User: I'd like to start with the target surface this binder covers, then go through the changes one at a time. The target is the small ribosomal subunit protein bS18 from Planctomycetota, and the binder is an 86-residue minibinder. What does the covered patch look like?

Target sequence: MGNIRINKTKLKKKKNKKKGTRNLLPVQNKLSKDQRDFLDYKDVDTLSRFVSGVGKILPRKRTGTSHKEQAMVRDAVKLARFMALLPFVNK

Starting binder sequence: PRELAREYVEAQKIDDPAERRRRVREVEARRRRLSAEEQAIYRQAFPDLLAGESIADLEYFLRYGVLSDEMALLIRHELRRIAAAQ

This is the structural model for those sequences.
């Protein structure tokens, strides 16, 4: 789906400037600076931001985390499920 | 159930590998016969039990212990918690 060359913020009739100048801001990392080294699985409010409505863990492009940070999130979610603090995938 | 969780942690400290494995399997067999509610109490006992263990013992458990995937994950989490508190 690479056709992002357009956009709606154009004033003058769908200007065709550089194609795809509709910038997508990088997804901001959902972990706070204090959480990037350690995430407690008991912090269900934070963990809920990393799971979808059906309980699946969101991918890195949606969470903005590094590979190491995403692994930490995944482990924390698994522990929260193990401790019955978060539901398993529902669907 | 909490007592059984304590037995699981203590079994990991046995020096002889064959005896360690035998004892852990005995504890796990007893755990499997518990009700679902009792097994939840069993699982929920581990954070406090592990918080009472030294770093050296937690590292020993990871290296030599007879651990489920979830228990290994929980022990690694505890080590990271301690490191973050430094």
């Amino acid at each position: 789906m690479g056709n992002i060359r357009i956009n709606k913020t154009k004033l003058k009739k769908k200007k065709n400037k550089k194609k795809g100048t509709r910038n997508l801001l990088p997804v901001q990392n959902k972990l706070s600076k204090d959480q990037r080294d350690f995430l407690d699985y008991k912090d269900v409010d934070t963990l809920s931001r990393f799971v979808s409505g059906v309980g699946k863990i969101l991918p890195r492009k949606r969470t903005g985390t590094s590979h190491k940070e995403q692994a930490m999130v995944r482990d924390a979610v698994k522990l929260a499920r193990f401790m019955a603090l978060l539901p398993f995938v529902n669907k | 159930p909490r007592e059984l969780a304590r037995e699981y942690v203590e079994a990991q400290k046995i020096d002889d590998p064959a005896e360690r494995r035998r004892r852990v399997r005995e504890v796990e067999a007893r755990r499997r016969r518990l009700s679902a509610e009792e097994q939840a109490i069993y699982r929920q006992a581990f954070p406090d039990l592990l918080a009472g263990e030294s770093i050296a013992d937690l590292e020993y458990f990871l290296r030599y212990g007879v651990l489920s995937d979830e228990m290994a994950l929980l022990i690694r989490h505890e080590l990271r918690r301690i490191a973050a508190a430094q």

Expert: It has two parts. One is a helix face on the target with D75, K78, L79, F82 and M83, closed off by A84. The other is a loop, F38 to Y41. The patch is mostly greasy and aromatic, with a few charges at its edge. The binder meets it with two helices. From helix 3, R43 hydrogen-bonds to the backbone of target F82 and lies against its ring, while P47 touches M83. From helix 5, E70 meets F82, L73 and L74 cover the middle, H77 sits among F38, D40, Y41 and L79, and R80, R81 and A84 line up along F38. Structures and binding effects alike come from computed predictions of the complex; nothing here is measured. I'll call the best design so far "the parent", and each step changes that one.

User: First step: L73Y, in the middle of helix 5. Would you keep the variant or drop it?

Expert: Drop it; predicted binding suffers, and the parent stays. L73 touches D75, K78 and L79 on the target. Y73 touches the same three and adds a hydrogen bond to K78, and binder R76 gains a salt bridge with D75. Meanwhile R80 leaves F38 for M72. The bulkier tyrosine may disturb its neighbours, but the contacts don't settle why the result is worse.

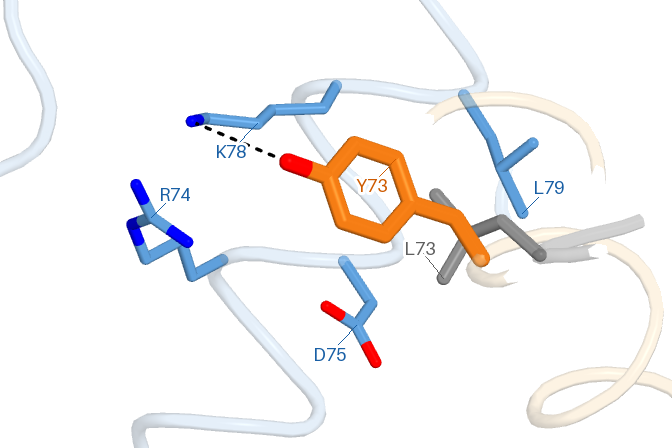
L73Y, with the old side chain in gray, the new one in orange and target residues D75, K78 and L79 among those in blue. Dashes in these pictures mark polar contacts in a single prediction; the text follows the consensus of the predictions, so the two can differ.

User: Next, R43D/H77R/R80Q, which touches both helices. Characterise the binding outcome.

Expert: Badly impaired binding, by prediction, so the parent is unchanged. Before, R43 holds F82, H77 nestles among F38, D40, Y41 and L79, and R80 lies on F38. Afterwards the binder can't be placed with confidence, so there are no new contacts to compare. R43D reverses a charge and H77R removes an aromatic ring, and either could contribute, but three changes made together can't be separated.

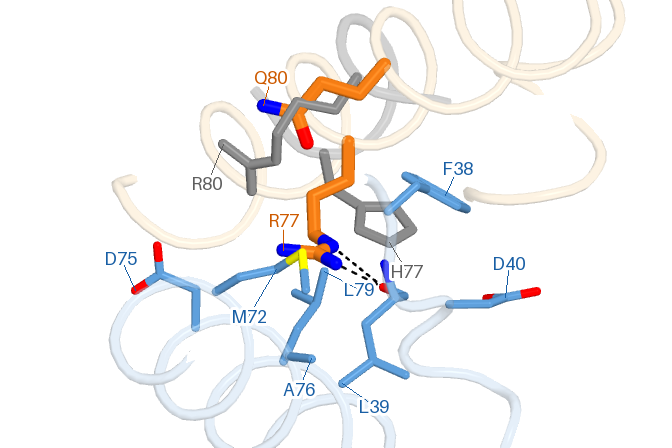
H77R and R80Q, drawn with target residues F38, D40 and L79 among others.

User: Now R33A, on helix 2. Could it weaken the interaction with the target?

Expert: Unlikely; predicted binding stays about the same, and the parent is kept. Neither R33 nor A33 has a steady contact with the target. Losing a long, charged side chain here probably matters little because it isn't part of the interface.

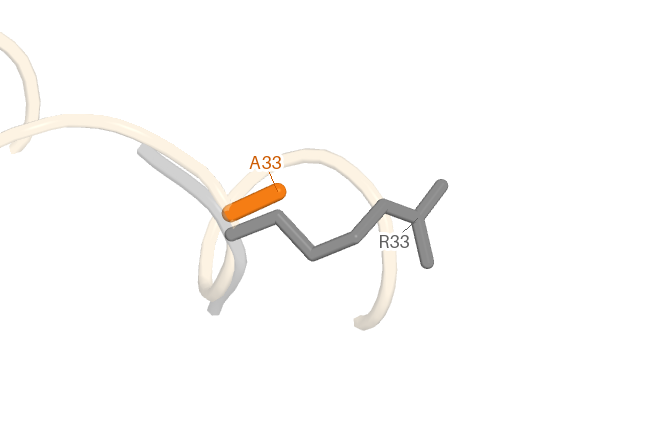
R33A on binder helix 2, where no target residue is close enough to be drawn.

User: Back to helix 3 with R43K. Say whether it raises binding.

Expert: It doesn't; predicted binding is flat, and the parent stays. R43 both hydrogen-bonds to the backbone of F82 and lies against its side chain. K43 keeps only the second contact. Lysine is also long and positively charged, which may be enough at this spot, so the hydrogen bond doesn't look essential.

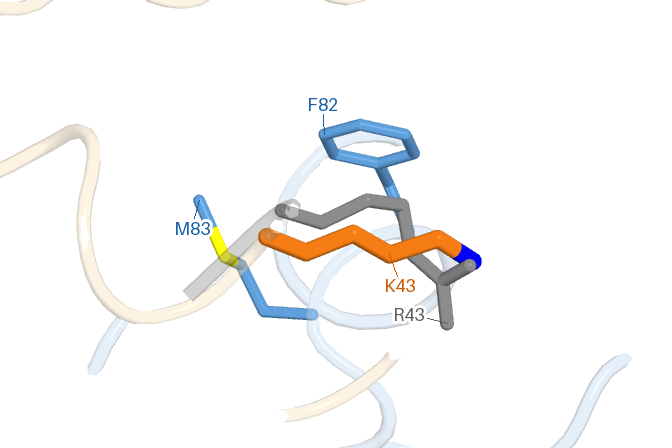
R43K, drawn with target residues F82 and M83.

User: The next step is H77A, on helix 5 facing the loop. Is it correct to say that this variant outperforms the parent in binding the target?

Expert: Incorrect; it is predicted to underperform, and the parent stays. H77 reaches F38, D40, Y41 and L79, whereas A77 keeps only Y41. Alanine is probably too small to fill the space between the target's loop and helix. As the only change in this step, it points to H77 itself as useful.

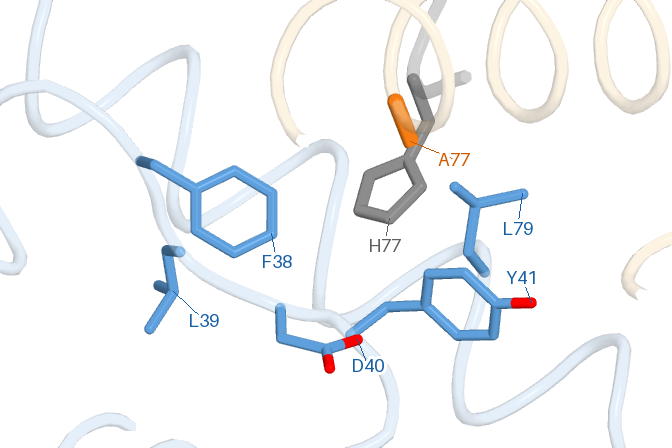
H77A, drawn with target residues F38, D40, Y41 and L79 among others.

User: Then P47V, towards the end of helix 3. Keep it or drop it?

Expert: Keep it; binding is predicted to improve, and P47V becomes part of the parent. Both P47 and V47 rest on M83, but the surroundings shift. R43 now also touches M83 and L74 picks up F82, while L73 lets go of K78. The likely benefit is broader nonpolar contact around M83 and F82.

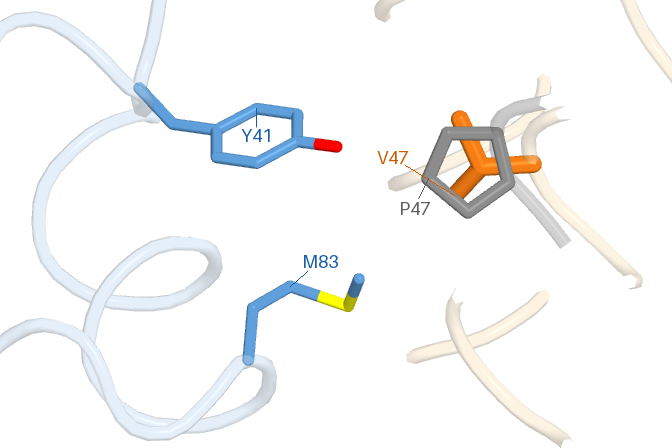
P47V, drawn with target residues Y41 and M83.

User: With V47 in place, try R81I, near the end of helix 5. Characterise the binding outcome.

Expert: Impaired binding, by prediction, so R81 stays. Both R81 and I81 lie against F38, and with isoleucine H77 even gains a hydrogen bond to D40. The contacts therefore don't show the loss. One possibility is that arginine's length and charge suit the rim of the patch better than a short, greasy side chain.

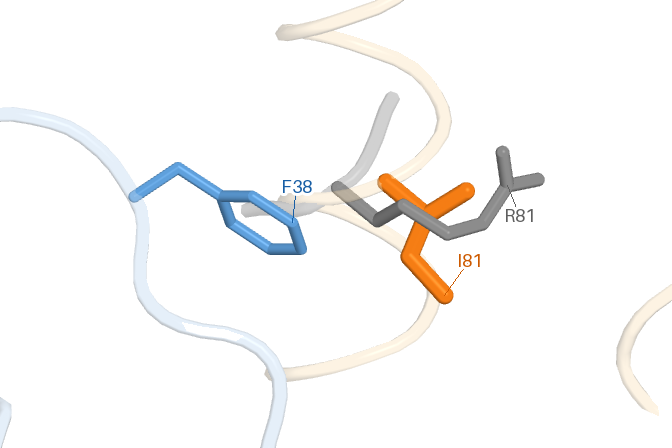
R81I, drawn with target residue F38.

User: The next step combines L73N/R80F/A84F, all on helix 5. Could it weaken the interaction with the target?

Expert: Yes, and the predicted loss is large; the parent is kept. L73 sits on D75 and L79, but N73 has only a marginal contact with L79. R80 touches F38 and pairs with D75 in a salt bridge; F80 keeps F38 and loses the charge pairing. F84 does gain a contact, reaching D37 as well as F38. A polar asparagine in a greasy spot and the lost salt bridge are both plausible causes, and this step can't tell them apart.

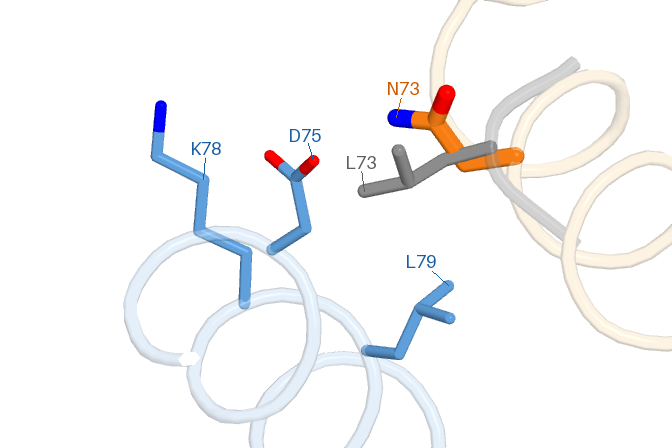
L73N, drawn with target residues D75, K78 and L79.

User: A84I on its own, then, at the far end of helix 5. Say whether it raises binding.

Expert: It doesn't; predicted binding holds level, and the parent stays with A84. Both the alanine and the isoleucine rest on F38. The extra nonpolar bulk seems to be tolerated without adding anything, perhaps because it reaches no new target residue.

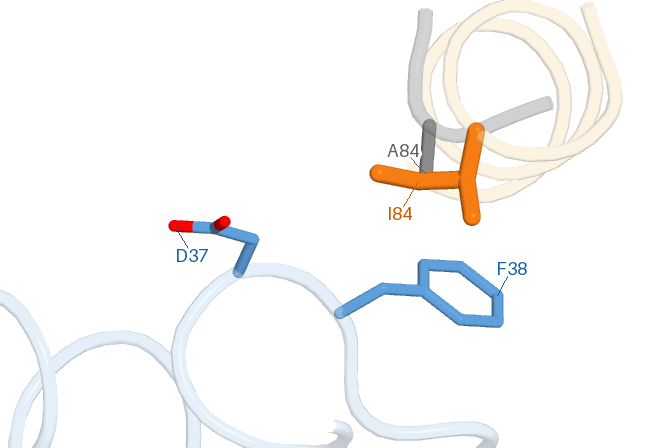
A84I, drawn with target residues D37 and F38.

User: Now L73N/H77M/R81V. Is it correct to say that this variant outperforms the parent?

Expert: Incorrect; it is predicted to do far worse, and the parent stays. N73 keeps L79 but loses D75. M77 still meets F38, D40 and Y41 but loses L79. V81 replaces arginine's contact with F38 by faint ones to F38, D40 and K42. Q44 gains M83, which evidently doesn't make up for the rest. Weaker coverage along helix 5 is a fair inference, though no single change can be blamed.

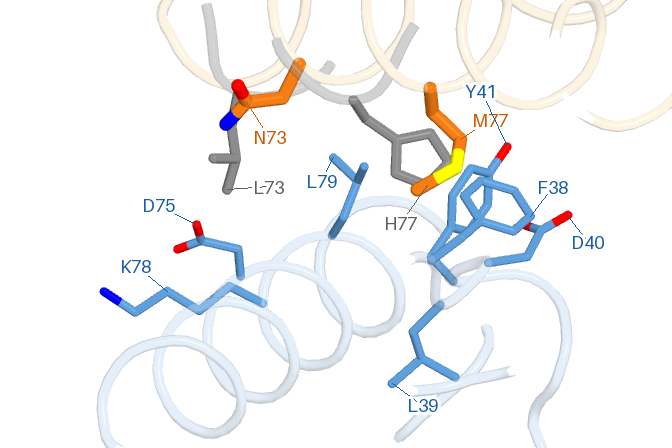
H77M and L73N, drawn with target residues F38, Y41, D75 and L79 among others.

User: Next is A40I/I55T/E70R, spread over helices 3, 4 and 5. Keep it or drop it?

Expert: Keep it; predicted binding improves, and all three changes enter the parent. A40 has no steady target contact, while I40 rests on the target's A84. Position 55 touches nothing before or after. E70 lies on F82; R70 keeps F82 and adds K78, even though that puts two positive charges close together. Q44 also gains M83. The added contacts at 40 and 70 may help, but the credit belongs to the set.

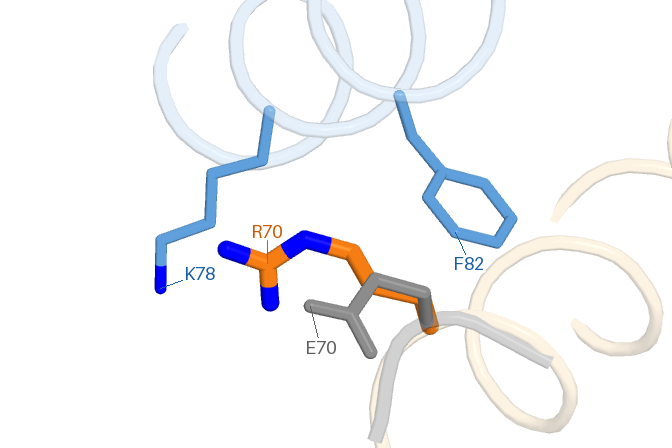
E70R, drawn with target residues K78 and F82.

User: From that parent, Q44E/L73M/A84D. Characterise the binding outcome.

Expert: Unchanged binding, by prediction, so the parent keeps Q44, L73 and A84. E44 still touches M83 and D84 still touches F38. M73 holds D75 and L79 and adds K78. Methionine is nonpolar like leucine, which may be why position 73 accepts it, though a small gain and a small loss could be cancelling out within the trio.

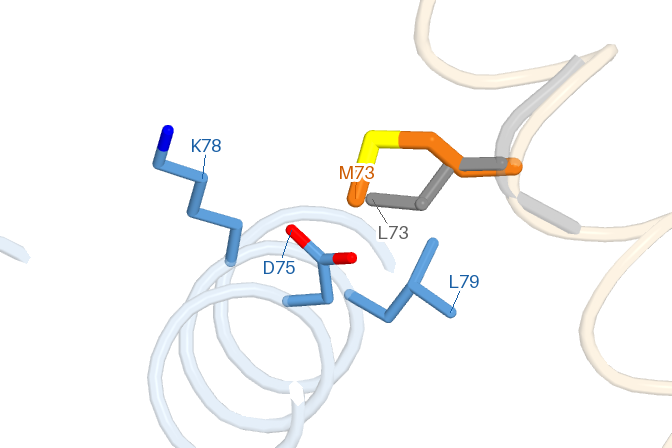
L73M, drawn with target residues D75, K78 and L79.

User: A helix 3 set next: A36P/I40R/V47P. Could it weaken the interaction with the target?

Expert: Yes, it is predicted to weaken it, and the parent stays. Position 36 has no steady contact either way. R40 still touches A84 and P47 still touches M83, but R43 and Q44 stop resting on M83 and M71 loses F82. In return, Q44 hydrogen-bonds to the backbone of M83 and L73 regains K78. The thinner nonpolar contact around M83 and F82 probably costs more than those gains, with the three changes sharing the blame.

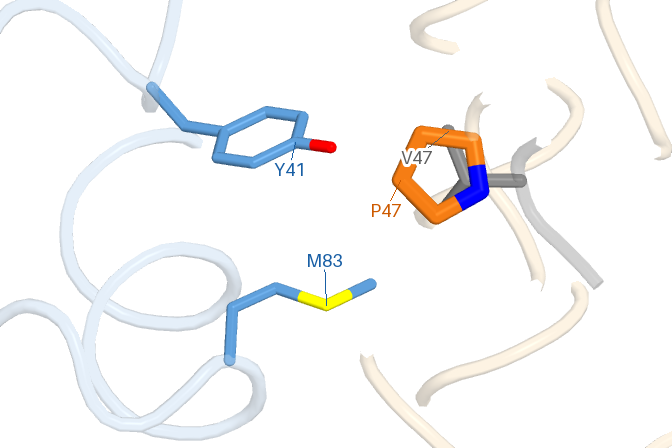
V47P, drawn with target residues Y41 and M83.

User: Then V47R/R70E/A72S. Say whether it raises binding.

Expert: It doesn't; it lowers predicted binding sharply, and the parent stays. R47 still reaches M83, but with a charged side chain against a greasy one, a likely handicap. E70 keeps F82 and loses K78. Charge alone would favour glutamate beside that lysine, so charge doesn't explain this result. Position 72 has no steady target contact with either residue.

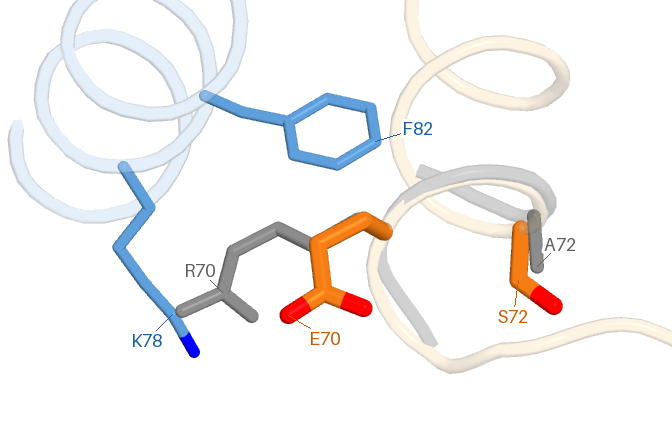
R70E and A72S, drawn with target residues K78 and F82.

User: What about Q44N/R70L/L73F? Is it correct to say that this variant outperforms the parent?

Expert: Incorrect; it is predicted to fall far short, and the parent stays. N44, shorter than glutamine, hardly reaches M83. L70 keeps F82 but drops K78, and F73 holds the same D75 and L79 as leucine. Around them, V47 loses M83, M71 loses F82 and L74 loses Y41. The trio seems to loosen the nonpolar core, but which member does it is unclear.

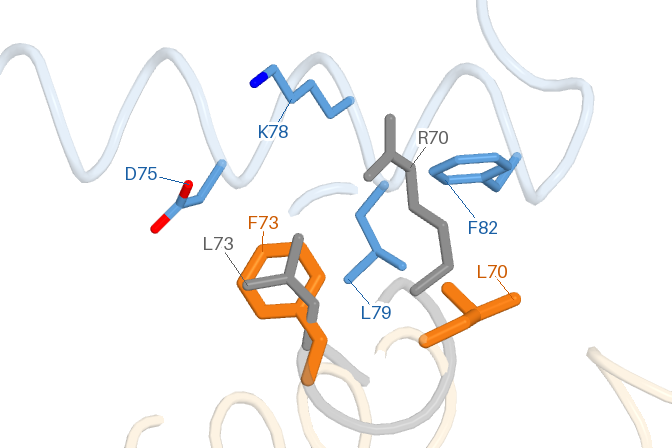
R70L and L73F, drawn with target residues D75, K78, L79 and F82.

User: And I40A/V47P/R70P. Keep it or drop it?

Expert: Drop it; predicted binding suffers heavily, and the parent stands. A40 loses the target's A84, P70 keeps F82 without K78, and P47 stays on M83. R43 and Q44 again leave M83, and L74 leaves F82; L73 regaining K78 is the only addition. Smaller side chains at 40 and 70 probably leave less surface covered, though the three effects can't be separated.

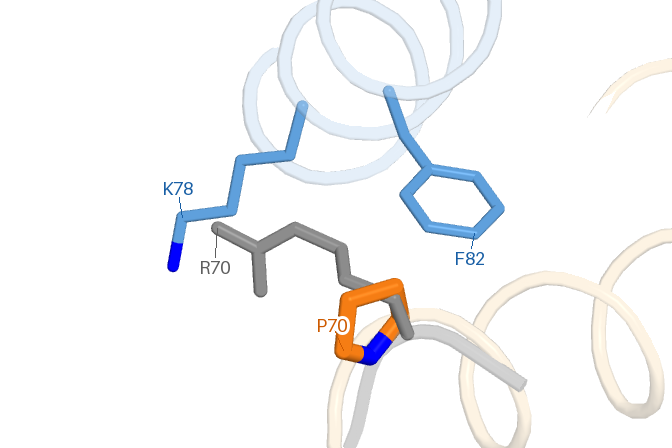
R70P, drawn with target residues K78 and F82.

User: That was the last step. Which design comes out on top?

Expert: The parent we've been holding since A40I/I55T/E70R, which also carries P47V. It is predicted to bind far better than the starting design, with a confidently modelled interface. Whether it binds in reality is unknown.

Final binder sequence: PRELAREYVEAQKIDDPAERRRRVREVEARRRRLSAEEQIIYRQAFVDLLAGESTADLEYFLRYGVLSDRMALLIRHELRRIAAAQ

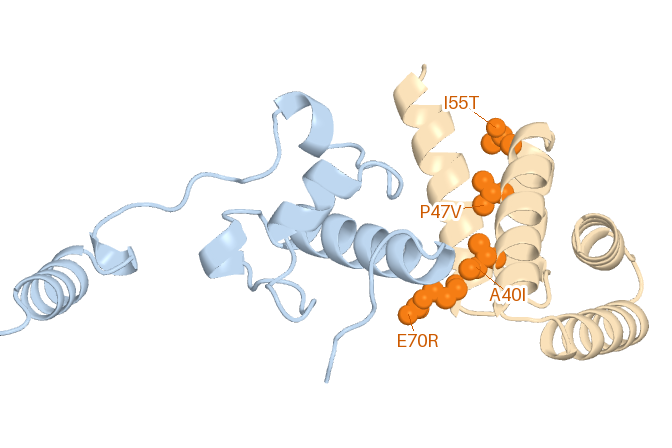
The whole final complex, with the target in pale blue, the binder in pale orange and the side chains that differ from the start as orange spheres.

User: So what does this target want from a binder?

Expert: The predictions favor a nonpolar centre with long, positively charged side chains around it. At 73, facing D75 and L79, leucine is the safe choice. Methionine passes within a neutral set, tyrosine alone is worse, and asparagine and phenylalanine appear only in sets that lose. L74 bridges Y41, L79, F82 and M83 and is never varied, so keeping it is sensible but untested.

Against M83, position 47 favors valine. It beats proline in a direct swap, and sets that bring in proline or arginine there do worse. Position 43 wants a long positive side chain, arginine or lysine; aspartate appears only in a set that fails badly. At 44, glutamine and glutamate both seem acceptable, while the shorter asparagine is doubtful.

Facing the loop, H77 deserves protection: alanine alone weakens predicted binding, and arginine and methionine occur only in losing sets. R81 is also worth keeping, since isoleucine alone is worse. R80 is probably useful, but its replacements were never tested alone. Position 84 is forgiving: isoleucine changes nothing, and aspartate sits in a neutral set.

Isoleucine at 40 and arginine at 70 are favored with less certainty, because they arrive together and their replacements are only tested in groups. R70 is a useful caution, since it does well in the predictions despite sitting near K78. Above all, avoid trading the nonpolar contacts around L79, F82 and M83 for one extra polar contact: L73Y gains a hydrogen bond and is still predicted to bind worse.